# Designing a minibinder for a cupin barrel protein

The target was the Cupin 2 conserved barrel domain protein from Nitrobacteraceae.

Target sequence: MSGPSLVSVKDVLESVGHNAHGNCSKAVLHQVPESETSLFSVHPGEKLARHIHTRTWDLFMVISGKGEIRYKGEEGEGVVPMPARAFCAMPPGYEHEVCNLSDTEPFSFLLIHAPWTGYDFVKTNKS

Starting binder sequence: SDEEELRRYIRELFDVVDKLLEIDEDDEELPEYFKEANKLIAKIMKILEKNKMFAVIVEKLEN

Every structure and effect on binding described here was a computed, presumably reasonable guess, and none was measured.

Variant 1. The binder received E22D, E49D and A55R. Its E22 had no lasting target contact, E49 grazed target W57, and A55, in the binder's strand, made a backbone hydrogen bond with target A89. The mutations probably made no difference to binding, and the starting design remained the parent sequence. D49 hydrogen-bonded to target W57, but R55 lost the backbone bond, so a gain may have offset a loss.

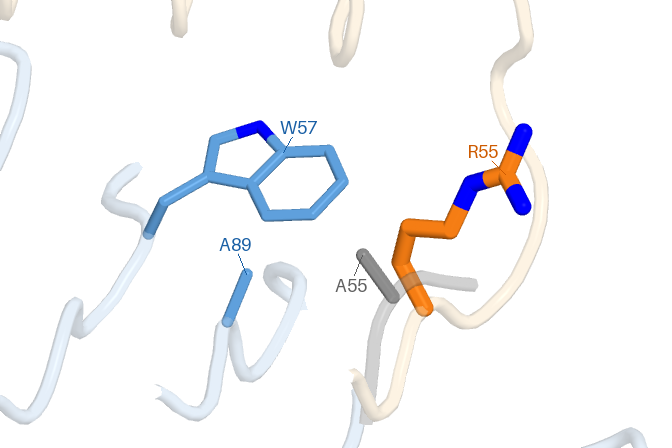
A55R beside target W57 and A89, with the old side chain gray, the new one orange and target residues blue. Dashes in these pictures mark polar contacts in a single prediction; some don't hold up in repeat predictions, and the text doesn't count them.

Variant 2. Next came E25P, A55V and V56L. Binder loop residue E25 lay near the like-charged target D11, while A55 paired with target A89 and V56 rested against target V80 and C88. The predicted interaction was unaffected, so the parent sequence stayed. V55 kept the backbone bond, and L56 met target Y71 and V80. Proline removed the charge repulsion, which had perhaps cost little.

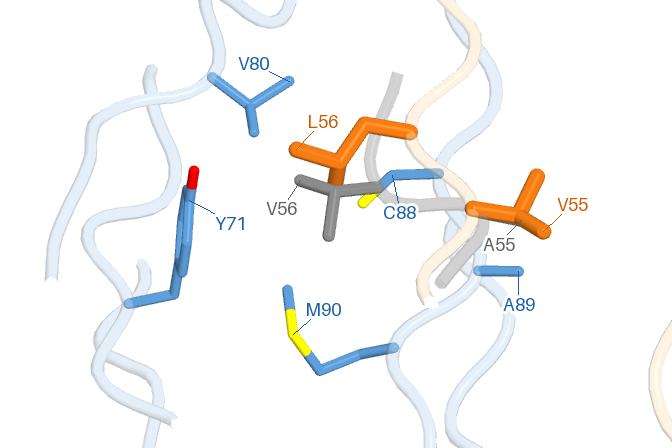
V56L and A55V with target Y71, V80, C88, A89 and M90.

Variant 3. V17L, E25K and F54H were combined. In the binder's first helix, V17 touched target M61 and L110; in its loops, E25 faced target D11 and F54 lay against target Y71, P91 and Y94. The modelled binder appeared to bind about as tightly and was not kept. L17 retained its partners, K25 touched target D11, and H54 traded packing for a backbone hydrogen bond to target Y94, suggesting that phenylalanine was dispensable.

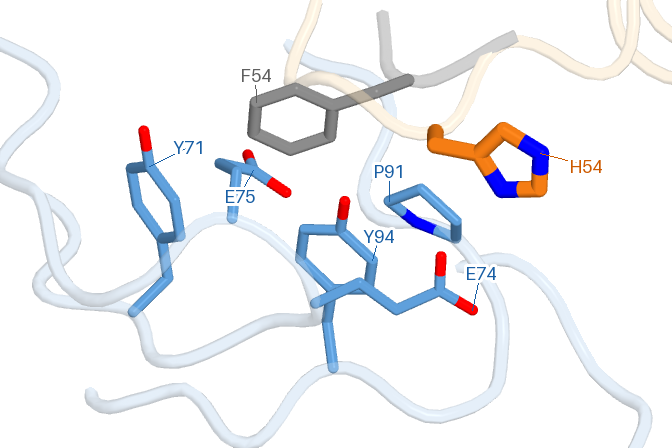
F54H with target Y71, P91 and Y94.

Variant 4. This variant carried L21A, E25D and P31L. Binder L21, in the first helix, contacted target I63, E25 sat near target D11, and P31 had no regular partner. The computed effect on binding was null, leaving the parent sequence in place. A21 only brushed target V9, K10 and L13, and D25 preserved the repulsion. L31 reached target L6, possibly compensating for the smaller side chain at position 21.

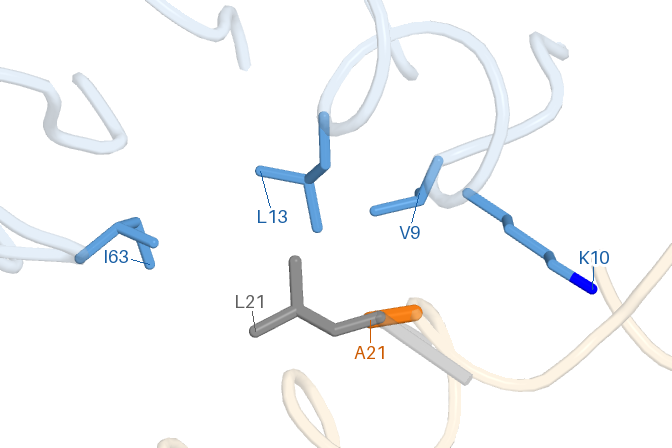
L21A with target V9, K10, L13 and I63.

Variant 5. E22K, D24Y and L30H altered the binder's periphery. Of the old residues, only L30 reached the target, lightly touching its L6. The mutations probably left binding unchanged and were dropped. None of the new side chains made a lasting contact, which likely explained the indifference to such different chemistry.

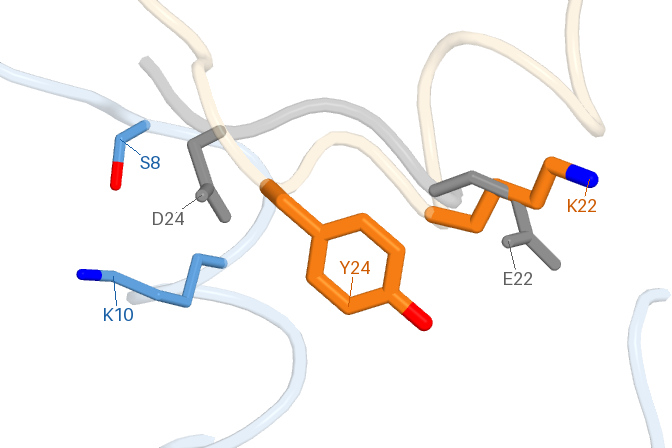
D24Y and E22K with target S8 and K10.

Variant 6. The mutations were I10V, I41A and E59S. Binder I10, in the first helix, leaned on target F87, which E59 also grazed, and I41, in the second helix, met target I112. The modelled interaction was unaffected, and the parent sequence was retained. V10 and A41 kept their partners, and S59 touched target R85. Small adjustments, including binder F14 reaching target F87, may have made up for the lost bulk.

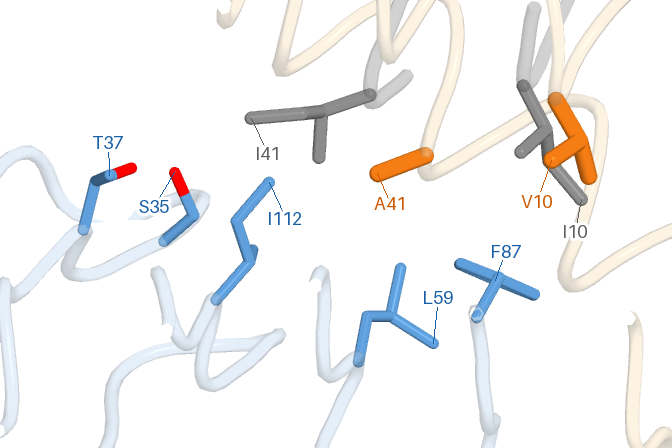
I41A and I10V with target S35, T37, L59, F87 and I112.

Variant 7. F14T came with L21M and E49K. Binder F14, in the first helix, lay across target M61, R85 and A86, while L21 touched target I63 and E49 skimmed target W57. With these mutations, the binder was predicted to bind less tightly, and they were discarded. T14 retained only target M61, although M21 added target V9 and K49 settled against target W57. Losing the broad aromatic surface was a plausible cause, but it was not tested alone.

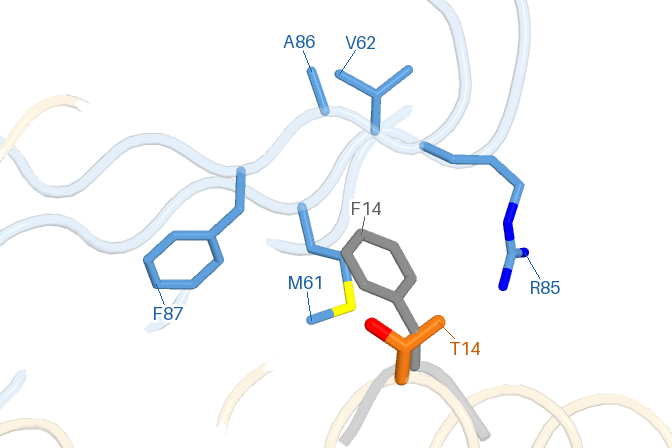
F14T with target M61, V62, R85, A86 and F87.

Variant 8. I10V, F14W and E22A were made together. Binder I10 contacted target F87, F14 covered target M61, R85 and A86, and E22 had no consistent partner. The predicted effect on binding was favorable, and this variant became the parent sequence. W14 lay against target M61, V62 and R85 and hydrogen-bonded to the backbone of that arginine. V10 kept target F87, now joined by binder I57, while A22 stayed free. Tryptophan's ring NH, which phenylalanine lacks, may have helped, though the gain belonged to the whole set.

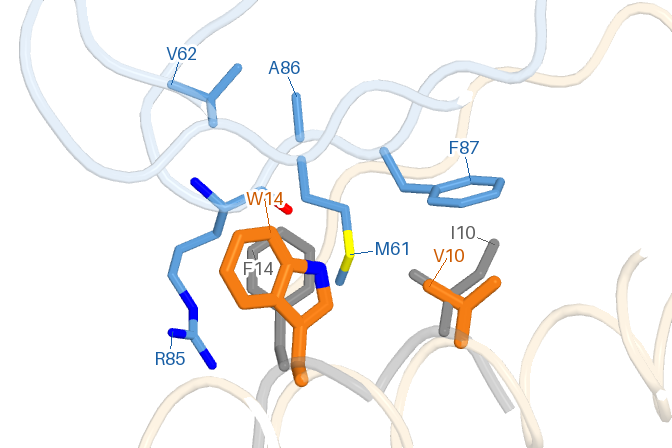
F14W and I10V with target M61, V62, R85, A86 and F87.

Variant 9. The new parent sequence received E25V, A55V and V56L. Binder E25 brushed target S8 and D11, A55 paired with target A89, and V56 touched target V80. The mutations probably made no difference to binding and were not carried forward. V25 rested on target S8, and both strand residues kept their partners. Because position 55 bonded through its backbone, its side chain may have mattered little.

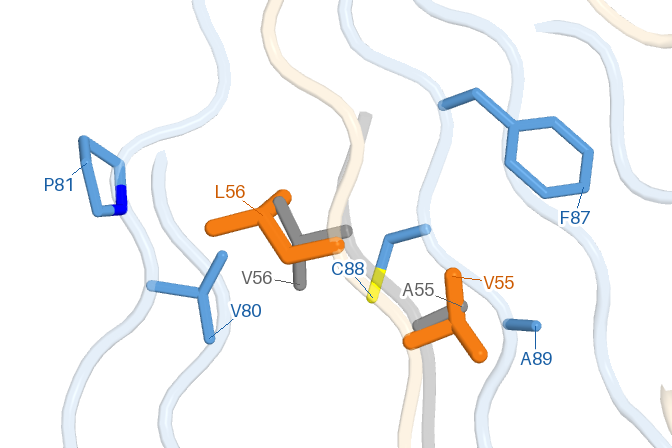
V56L and A55V with target V80, C88 and A89.

Variant 10. This variant combined L13Y, L21M and M53T. In the binder's first helix, L13 met target M61 and L21 met target I63; loop residue M53 grazed target W57, A89 and P91. The predicted interaction suffered, so the parent sequence stood. Y13 added target I112, M21 added target V9, and T53 hydrogen-bonded to target E75, but binder V17 lost target M61. The bulkier tyrosine may have disturbed neighboring packing despite the added contacts.

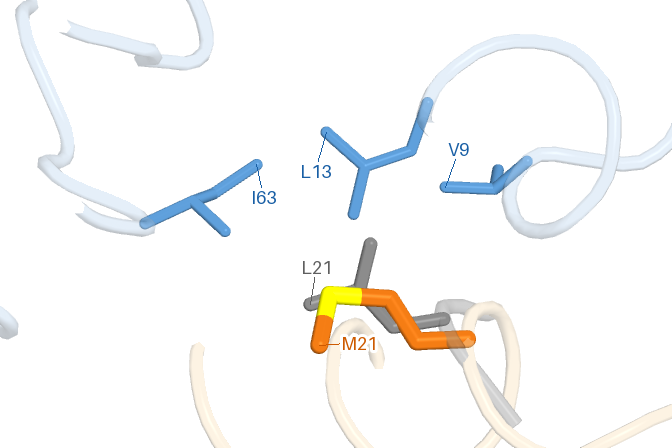
L21M with target V9, L13 and I63.

Variant 11. F34N, A37K and F54P followed. In the binder's second helix, F34 touched target L29 and H30, and A37 had no stable contact. Loop residue F54 lay among target Y71, V80, M90, P91 and Y94. The modelled binder appeared to bind more tightly and became the parent sequence. N34 kept target H30, K37 hydrogen-bonded to target T37, and P54 kept the old partners except target V80. Target S35 also gained a hydrogen bond from binder N38 and packing from binder I41. A better polar match to these target hydroxyls, or a loop stiffened by proline, could have contributed.

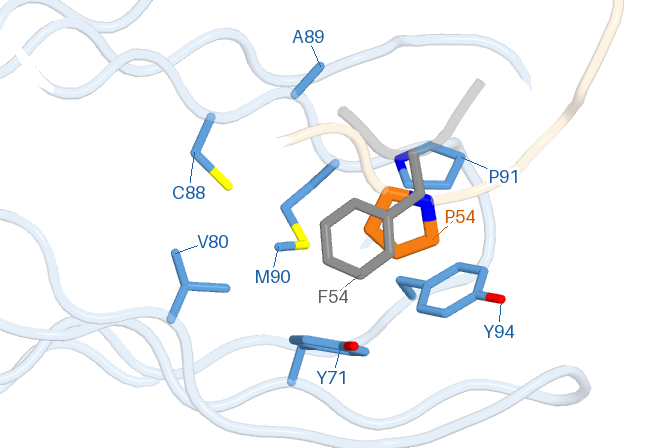
F54P with target Y71, V80, M90, P91 and Y94.

Variant 12. The mutations were V17I, L21Y and N34S. Binder V17 rested on target M61 and L110, L21 on target V9 and I63, and N34 on target H30. The computed effect on binding was strongly unfavorable, and the variant was discarded. The binder shifted, none of the new residues held a contact, and W14 lost its hydrogen bond to target R85. Enlarging two neighbors on one helix face may have prevented that helix from seating.

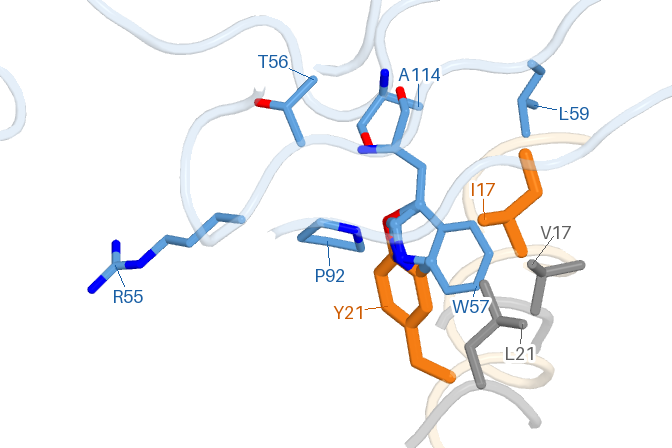
L21Y and V17I, with the old binder overlaid on the variant's pose, beside target W57, L59 and A114.

Variant 13. L21I, D24E and L48M were all chemically conservative. Binder L21 touched target V9 and I63, D24 was free, and L48, in the second helix, contacted target W57 and A89. The predicted interaction suffered, and the parent sequence was kept. I21 and M48 had the same partners as before, and E24 remained free, while binder I41 moved from target S35 to L59. These contacts did not clearly explain the decline.

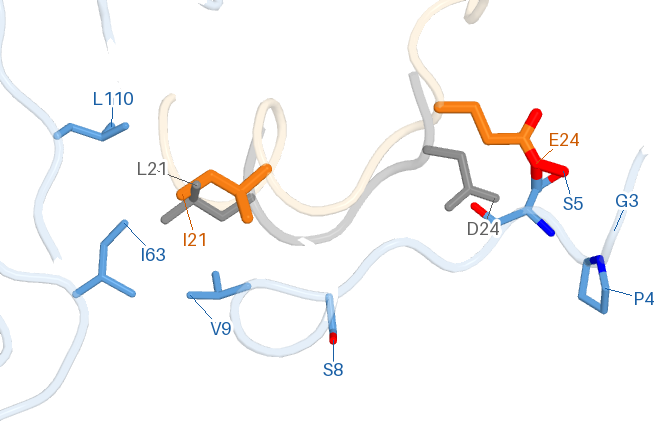
L21I and D24E with target S8, V9, I63 and L110.

Variant 14. L21Y was tried with I23L and L48I. Binder L21 sat against target V9 and I63, loop residue I23 skimmed target S8, and L48 bridged target W57 and A89. The mutations probably impaired binding and were dropped. Y21 moved to target L29 and L110, L23 had no lasting contact, and I48 lost target A89. Both the large ring and isoleucine's branch near the backbone may have fitted poorly where leucine had been.

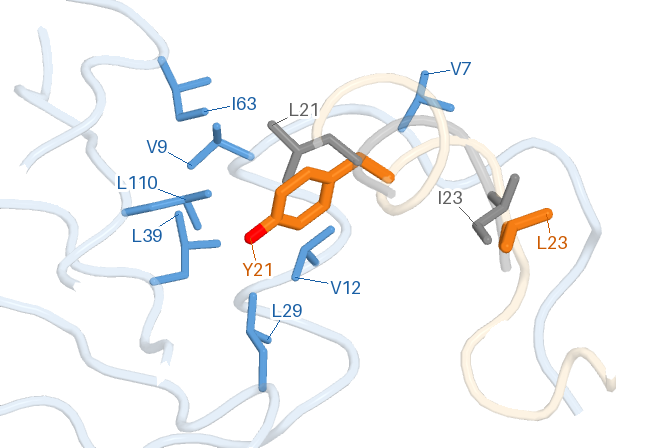
L21Y and I23L with target V9, L29, I63 and L110.

Variant 15. W14F, K52R and A55L came next. Binder W14 touched target M61, V62 and R85 and bonded to the R85 backbone; loop residue K52 lay on target W57, and A55 paired with target A89. The binder was predicted to bind about as tightly, so the parent sequence stayed. R52 and L55 preserved their contacts, while F14 covered target M61, R85 and A86 without the hydrogen bond. Aromatic packing may therefore have mattered more than that bond, unless the other mutations compensated.

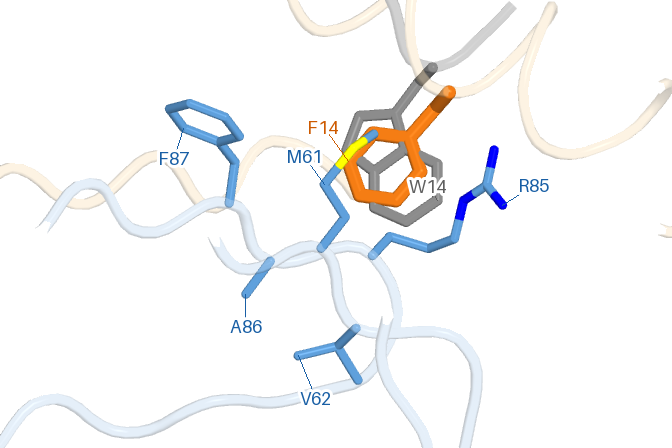
W14F with target M61, V62, R85, A86 and F87.

Variant 16. This variant carried N34T, A55W and I57Y. Binder N34 touched target H30, while A55 and I57 made backbone hydrogen bonds with target A89 and F87, respectively, and I57 also leaned on that phenylalanine. The expected effect on binding was null, and the variant was not kept. T34 added target L6, and W55 took over the packing against target F87 that Y57 gave up. The backbone pairing survived, which probably explained the tolerance of larger side chains.

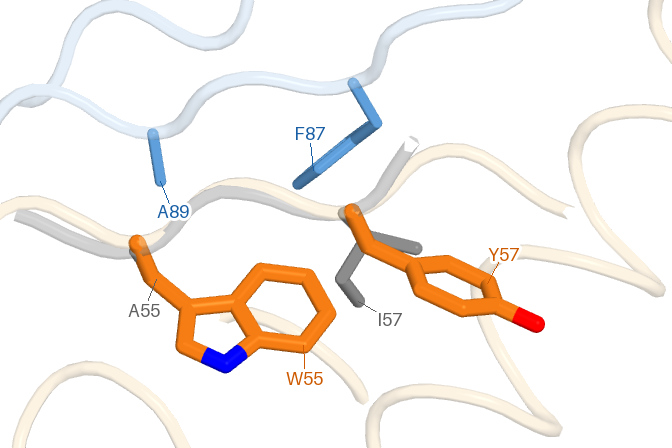
A55W and I57Y with target F87 and A89.

Variant 17. L48I was combined with K52F and E59D. Binder L48 and K52 both rested on target W57, L48 also reached target A89, and E59 grazed target R85. The mutations probably impaired binding severely and were discarded. The variant could not be placed reliably on the target, so no contacts could explain the result. Disturbed packing around target W57 was only a possibility.

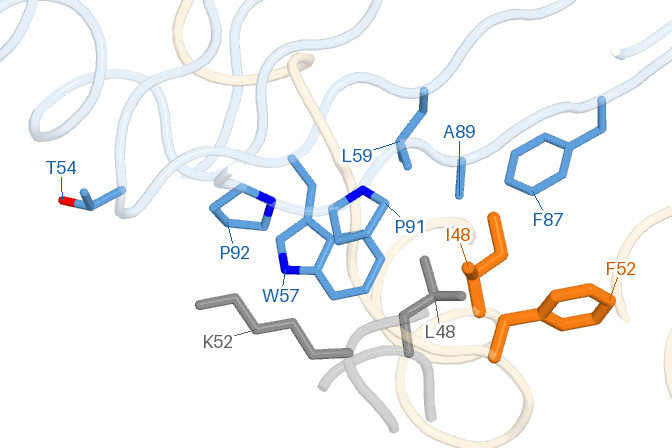
K52F and L48I, overlaid on the parent sequence's pose, with target W57, L59 and A89.

Variant 18. L13D, L21W and E25L were introduced. Binder L13 contacted target M61, L21 contacted target V9 and I63, and E25 had no regular partner. The predicted interaction suffered greatly, and the parent sequence remained. D13 and W21 kept the same partners, L25 brushed target S5, L6 and V7, and binder I41 lost target S35. Placing a charge against nonpolar methionine was likely costly, and tryptophan may have crowded position 21.

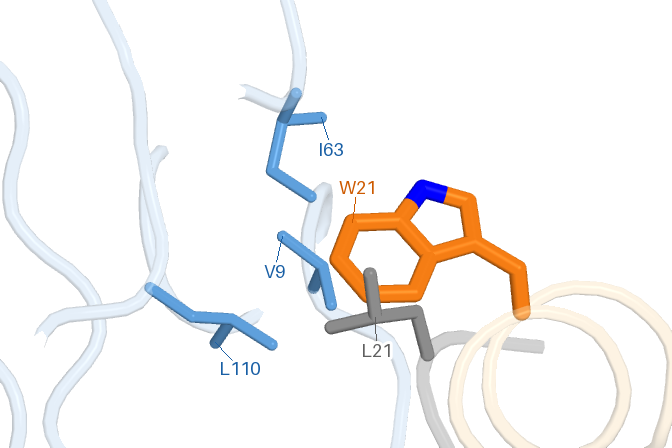
L21W with target V9, I63 and L110.

Variant 19. L48I was joined by V58A and E59I. Binder L48 touched target W57 and A89; beyond the strand, V58 met target P83 and E59 skimmed target R85. The modelled binder appeared to bind far less tightly and was not kept. Its position shifted, I48 lost target A89, A58 lost contact, and I59 made only glancing ones. Target R85 lost both its hydrogen bond from binder W14 and its salt bridge with binder D18. Weaker packing at either end of the strand may have let the binder slide.

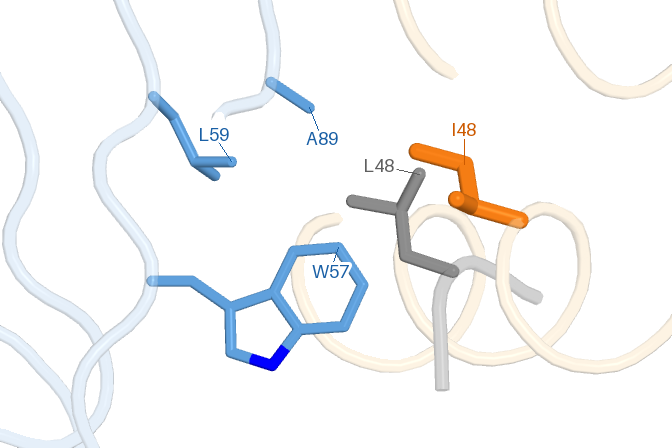
L48I with target W57, L59 and A89.

The best predicted design was variant 11, which ranked above the start and carried I10V, F14W, E22A, F34N, A37K and F54P.

Final binder sequence: SDEEELRRYVRELWDVVDKLLAIDEDDEELPEYNKEKNKLIAKIMKILEKNKMPAVIVEKLEN

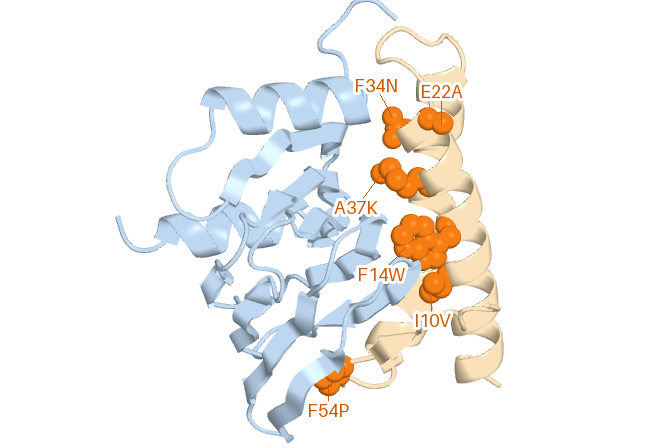
The final complex, with the target pale blue, the binder pale orange and side chains that differ from the start as orange spheres.

The predictions favored a first helix with a closely fitted nonpolar face: aliphatic residues at binder positions 10, 13, 17 and 21 against target F87, M61, L110 and I63, and an aromatic residue at 14 beside target R85, with binder D18 supplying a salt bridge. On the second helix, they favored polar N34, K37 and N38 facing target H30, T37 and S35, followed by nonpolar I41, M45 and L48 over target I112, L59 and W57. Binder P54 suited the patch around target Y71 and Y94, and the strand at 55 to 57 accepted varied side chains while pairing with target A89 and F87. Binder D18, N38 and M45 were never mutated, so their roles rested on modelled contacts alone.

The predictions argued against threonine at binder position 14, aspartate or tyrosine at 13, larger or differently branched residues at 21, and isoleucine or methionine in place of L48. Since mutations always came in groups, each of these preferences remained an inference.